# Shaping a nanobody against a TetR/AcrR family regulator

The binder studied here covered a patch of helices and an adjoining loop on a TetR/AcrR family transcriptional regulator C-terminal domain-containing protein from Gammaproteobacteria. This surface mixes charged side chains with exposed hydrophobic ones. All structures and changes in binding described below were computed from modelled interfaces, and none was measured.

Target sequence: MRRHVAALLVPAATTPALPLKGRLRHVGQGILEHALQADTLAMMRLVVGTSNRTPLLAAEVNRIGWEGGFARVRSAILAGPDQPTDPDALARQFIDLVFAPHQLRALLGEDRGDLIQGIPARVEWGLRLVGVDGVR

Starting nanobody (VHH) sequence: EVQLVESGGGLVQPGGSLRLSCAASGRTFGLYSMGWFRQAPGQEREFVALIYRLGGITDYSDSAKGRFTISRDNAKNTVYLQMNSLKPEDTGVYFCAAIRTGVPEFSYWGQGTQVTVSS

Numbering runs sequentially along each chain and follows no antibody scheme.

In the starting model, the binder's F47 and L50 rested on the target loop around L18. CDR2 lay against the helices, forming salt bridges with target R25 and E33 and reaching I119 and P120. CDR3 ran past target H26, G30 and E33 and made a backbone hydrogen bond to R72. Each variant was built on, and compared with, the best design so far.

## 1. E to L at position 105

The affinity predicted for E to L at position 105 fell far below that of the starting design, so the change was dropped. In CDR3, E105 had only grazed target V10 and A12, yet the leucine variant could not be placed reliably on the target. Such faint contacts do not explain so large a loss.

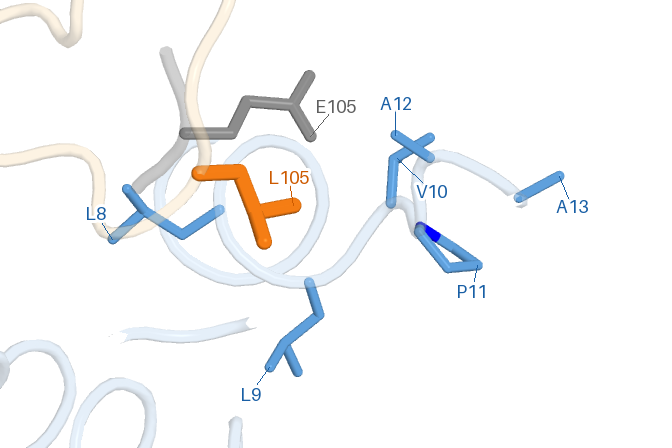
E to L at position 105 is shown near target V10 and A12, with the old side chain gray, the new one orange and target residues blue. Each close-up shows one of several predicted models, with close polar atoms joined by dashes; some don't hold up in repeat predictions, and the text doesn't count them.

## 2. G to I at position 55 and V to F at position 103

Together, G to I at position 55 and V to F at position 103 greatly weakened predicted affinity, and neither was kept. G55 in CDR2 had brushed target P120, while V103 in CDR3 had hydrogen-bonded through its backbone to target H26. The variant had no dependable pose. Both changes added bulk, so crowding at either site was plausible.

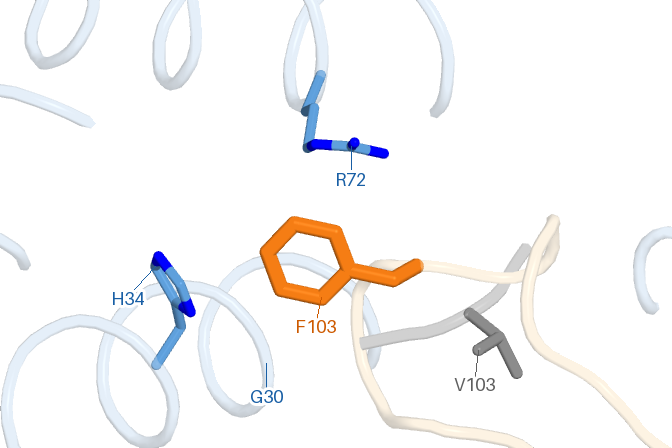
V to F at position 103 is shown with target G30, H34 and R72.

## 3. L to G at position 54

The computed effect of L to G at position 54 on binding was strongly unfavorable, and leucine stayed. This CDR2 side chain had packed against target E33, I119 and P120. With glycine, no convincing complex emerged. Removing the side chain probably uncovered a hydrophobic patch and may also have loosened the loop.

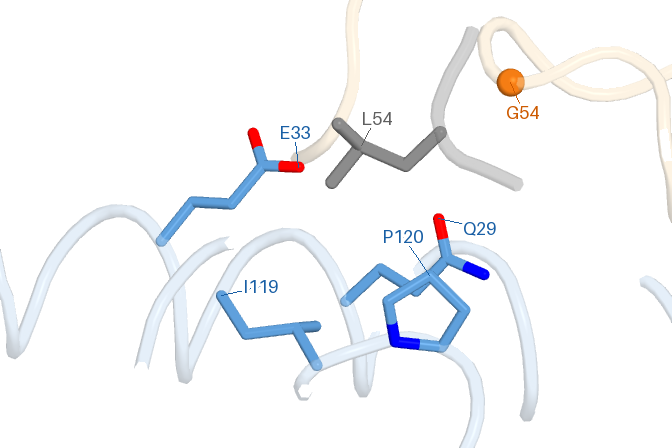
L to G at position 54 is shown with target Q29, E33, I119 and P120.

## 4. P to L at position 104 and F to P at position 106

With P to L at position 104 and F to P at position 106, predicted affinity roughly equalled that of the starting design, which was retained. Neither CDR3 residue had touched the target consistently. L104 now packed against target R23, H26 and A76, while P106 made no lasting contact. The added packing may have been worth little, or the proline may have offset it.

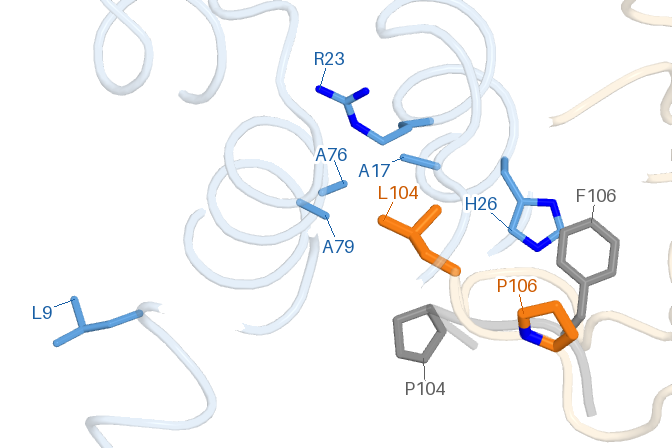
P to L at position 104 and F to P at position 106 are shown with target residues including R23, H26 and A76.

## 5. Y to L at position 52 and L to I at position 54

Pairing Y to L at position 52 with L to I at position 54 sharply reduced modelled affinity, and both were discarded. The binder's Y52 had hydrogen-bonded to the backbone of target G22 and packed against R25 and H26. The variant's placement was uncertain. Leucine lacks tyrosine's ring and hydroxyl, while isoleucine branches earlier than leucine and might have fitted target I119 and P120 poorly. Either could have been responsible.

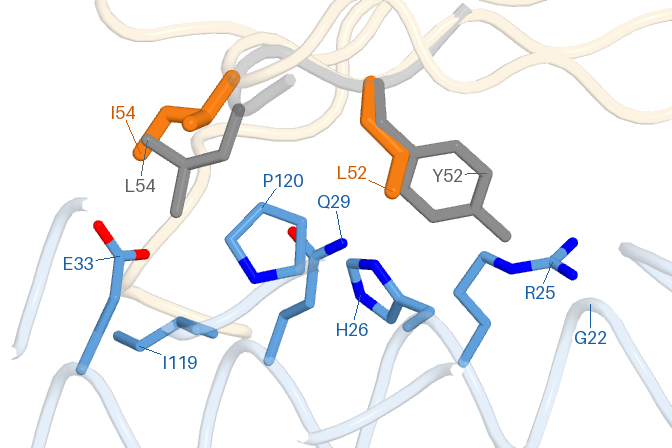
Y to L at position 52 and L to I at position 54 are laid onto the earlier pose, near target G22, R25, H26, I119 and P120.

## 6. Y to R at position 52

For Y to R at position 52, the predicted effect on binding was heavily unfavorable, so tyrosine remained. No reliable pose was found. Arginine can donate hydrogen bonds, but it is flexible and would bring a positive charge close to target R25. This single change suggested that tyrosine's rigid ring and hydroxyl suited the site beside target G22 and H26.

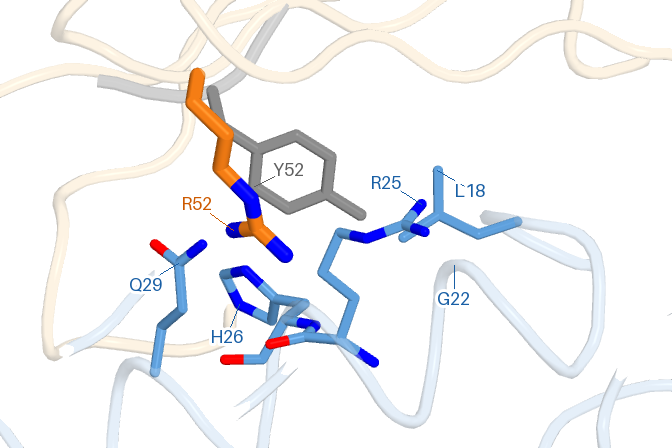
Y to R at position 52 is laid onto the earlier pose, near target G22, R25 and H26.

## 7. S to N at position 33 and T to S at position 101

The affinity predicted with S to N at position 33 and T to S at position 101 exceeded that of the starting design, and this variant became the best design so far. In CDR1, S33 had made no consistent contact, whereas N33 lightly touched target H26. In CDR3, S101 kept threonine's hydrogen bond to target E33 but lost its packing on G30 and E33. The neighboring G102 gained a backbone hydrogen bond to target H26. Losing a methyl group may have let the loop settle, although the asparagine could equally have supplied the gain.

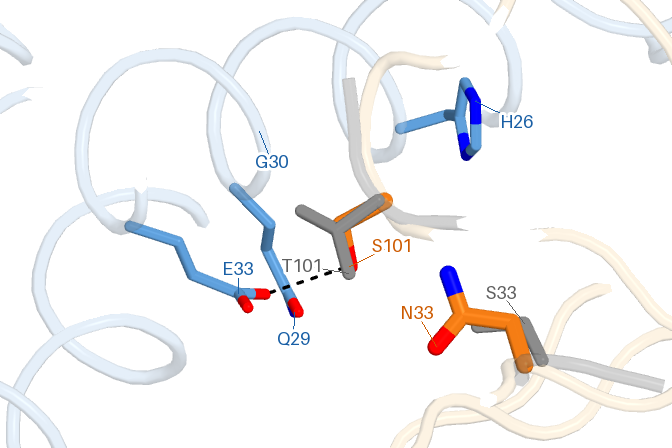
T to S at position 101 and S to N at position 33 are shown with target H26, Q29, G30 and E33.

## 8. T to I at position 58 and P to R at position 104

Combining T to I at position 58 with P to R at position 104 lowered predicted affinity steeply, and neither was adopted. Position 58 in CDR2 skimmed target R25 with either residue. The binder's P104, which by now packed against target A12, gave way to an arginine that only brushed T15 and P16. Lost packing or lost loop rigidity may have mattered, but the isoleucine could not be excluded as a cause.

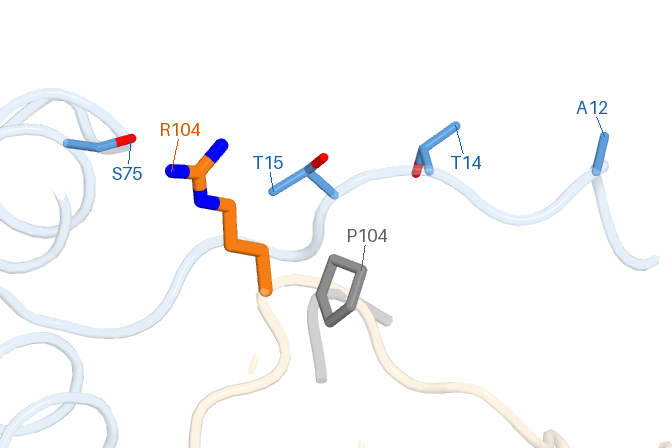
P to R at position 104 is shown with target A12, T14, T15 and S75.

## 9. D to N at position 59

The modelled effect of D to N at position 59 on binding was severely unfavorable, and aspartate was retained. D59 in CDR2 had formed a salt bridge with target R25, and the asparagine variant found no trustworthy pose. Because asparagine keeps nearly the same shape while removing the charge, the comparison pointed to the charge pair itself as important.

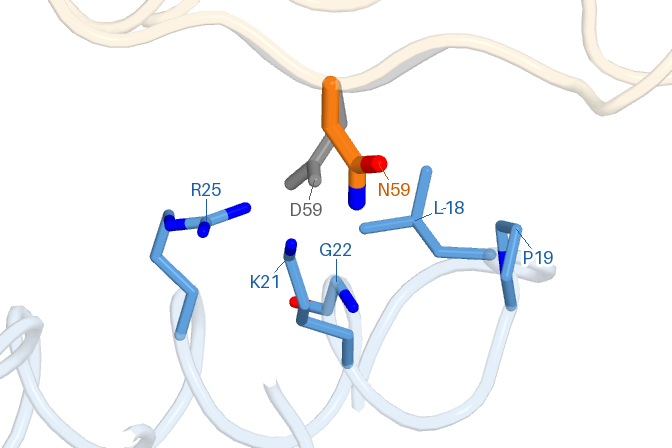
D to N at position 59 is laid onto the earlier pose, near target L18, P19 and R25.

## 10. Y to W at position 52 and R to H at position 100

Predicted affinity with Y to W at position 52 and R to H at position 100 trailed far behind that of the best design so far, and both were rejected. The model could not settle on a complex. Tryptophan is aromatic, but it is larger than tyrosine and lacks the hydroxyl suited to reaching target G22. R100 in CDR3 had only grazed target H26. Position 52 was the likelier culprit, though the pairing left that unproven.

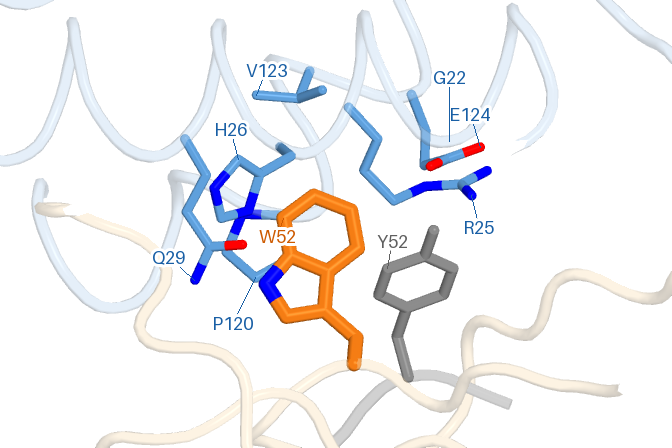
Y to W at position 52 is shown with target residues including G22, R25, H26 and Q29.

## 11. S to G at position 101 and F to E at position 106

Making S to G at position 101 alongside F to E at position 106 weakened predicted affinity, so neither was carried forward. G101 lost the hydrogen bond to target E33 and merely brushed G30, while position 106 still had no persistent contact. The binder's G102 and V103 also lost their backbone hydrogen bonds to target H26. V103 instead packed against target A7 and H34, and binder E105 hydrogen-bonded to T14. CDR3 appeared to have rearranged, with new contacts that did not repay the losses.

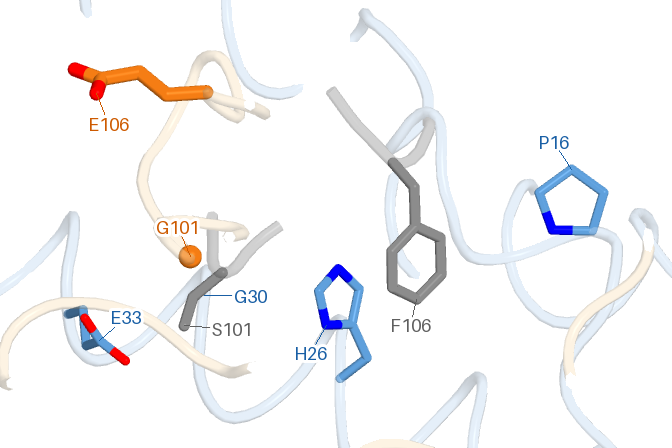
S to G at position 101 and F to E at position 106 are shown with target P16, H26, G30 and E33.

## 12. G to Y at position 55 and P to L at position 104

The joint effect of G to Y at position 55 and P to L at position 104 on predicted binding was very unfavorable, and both were dropped. G55 had lain just within reach of target P120, and P104 had packed against A12, but the variant lacked a credible pose. Leucine at 104 had been tolerated in variant 4, in a different background. Suspicion therefore leaned toward position 55, where a bulky residue had again accompanied a large loss.

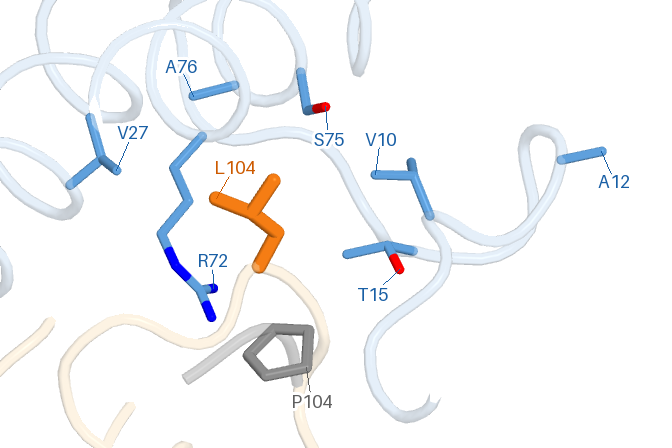
P to L at position 104 is shown with target residues including A12, T15, R72 and A76.

## 13. R to N at position 53

The affinity computed for R to N at position 53 was lower than that of the best design so far, so arginine stayed. R53 in CDR2 had formed a salt bridge with target E33, which the shorter, neutral asparagine scarcely reached. The binder's S101 gained packing on target Q29, apparently too little to compensate. The loss was smaller than that from neutralizing D59.

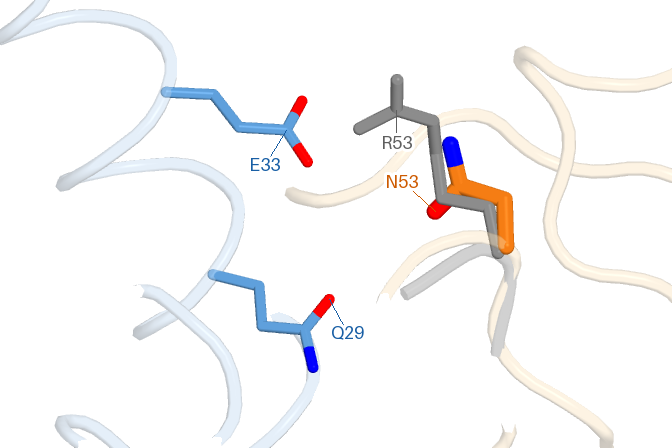
R to N at position 53 is shown near target Q29 and E33, with the old binder laid onto the new pose.

## 14. I to P at position 57

Changing I to P at position 57 greatly improved predicted affinity, making this variant the best design so far. In CDR2, proline packed against target R25 and E124, as isoleucine had in the preceding best design, but the binder's pose shifted. Framework residues F37 and R45 now packed against target P16, and the backbone of binder G55 hydrogen-bonded to target Q29. Proline restricts backbone rotation, so it may have held CDR2 in a shape that seated the whole nanobody better.

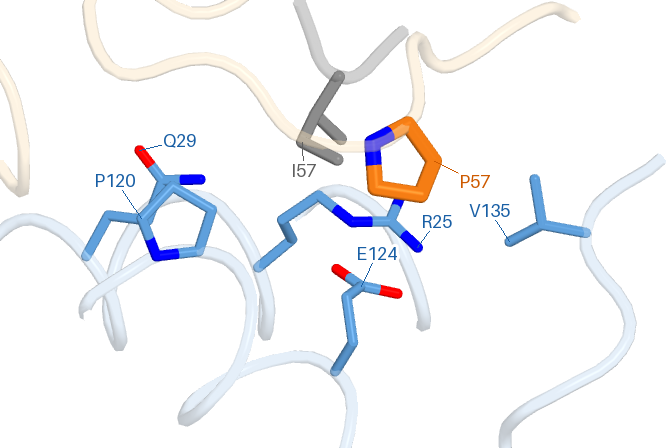
I to P at position 57 is shown with target residues including R25, Q29, P120 and E124.

## 15. R to Y at position 53 and G to M at position 102

The predicted effect on binding of R to Y at position 53 with G to M at position 102 was strongly unfavorable, and neither was kept. No well-defined complex resulted. Tyrosine could not reproduce the salt bridge to target E33, and methionine added bulk where the CDR3 backbone had hydrogen-bonded to target H26. Both could have contributed.

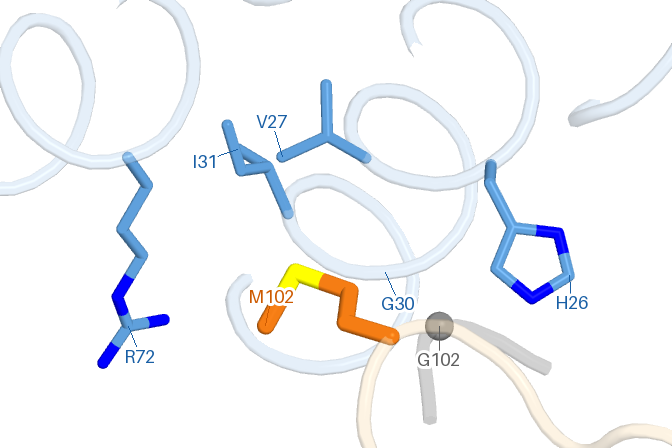
G to M at position 102 is shown with target H26, V27, G30, I31 and R72.

## 16. G to Q at position 102

With G to Q at position 102, predicted affinity fell well short of that of the best design so far, and glycine remained. The backbone hydrogen bond to target H26 disappeared. Q102 instead hydrogen-bonded to the backbone of target G30 and packed against G30 and H34, while binder L54 gained packing on Q29. Together with the methionine variant, this suggested that glycine's small size or backbone freedom let CDR3 approach H26 closely.

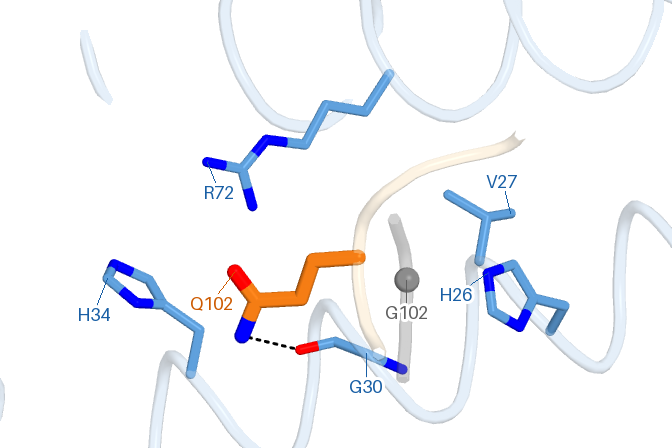
G to Q at position 102 is shown with target H26, V27, G30, H34 and R72.

## The resulting design

Variant 14 was the best overall, with a confidently modelled interface and far stronger predicted binding than the start. It carried S to N at position 33, I to P at position 57 and T to S at position 101. In its model, N33 hydrogen-bonded to target H26.

Final nanobody sequence: EVQLVESGGGLVQPGGSLRLSCAASGRTFGLYNMGWFRQAPGQEREFVALIYRLGGPTDYSDSAKGRFTISRDNAKNTVYLQMNSLKPEDTGVYFCAAIRSGVPEFSYWGQGTQVTVSS

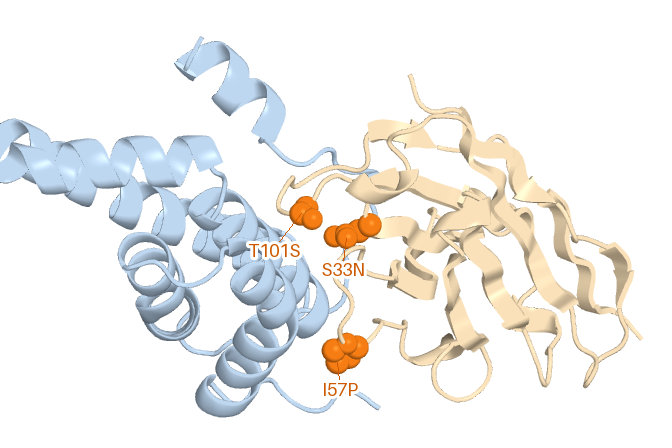
The final complex is shown with the target pale blue, the binder pale orange and the side chains that differ from the start as orange spheres.

## What this target asked of a binder

In CDR2, the predictions favored complementary charges, with binder D59 facing target R25 and binder R53 facing target E33. They also favored tyrosine at 52 beside target G22 and H26, leucine at 54 against I119 and P120, and proline at 57 against R25 and E124.

Around target H26, the favored arrangement combined N33, packing by I99 and backbone hydrogen bonds from G102 and V103, with the hydroxyl of S101 reaching target E33. The binder's F37, R45, F47 and L50 covered the target loop from P16 to P19, although those positions were never varied.

The predictions argued against neutralizing either salt bridge, replacing Y52, stripping the side chain from 54, enlarging G102 or putting leucine at 105. Bulk at 55 and glycine at 101 also looked risky, but were tested only alongside other changes. New contacts were generally a poor trade when they came at the cost of the backbone hydrogen bonds to target H26.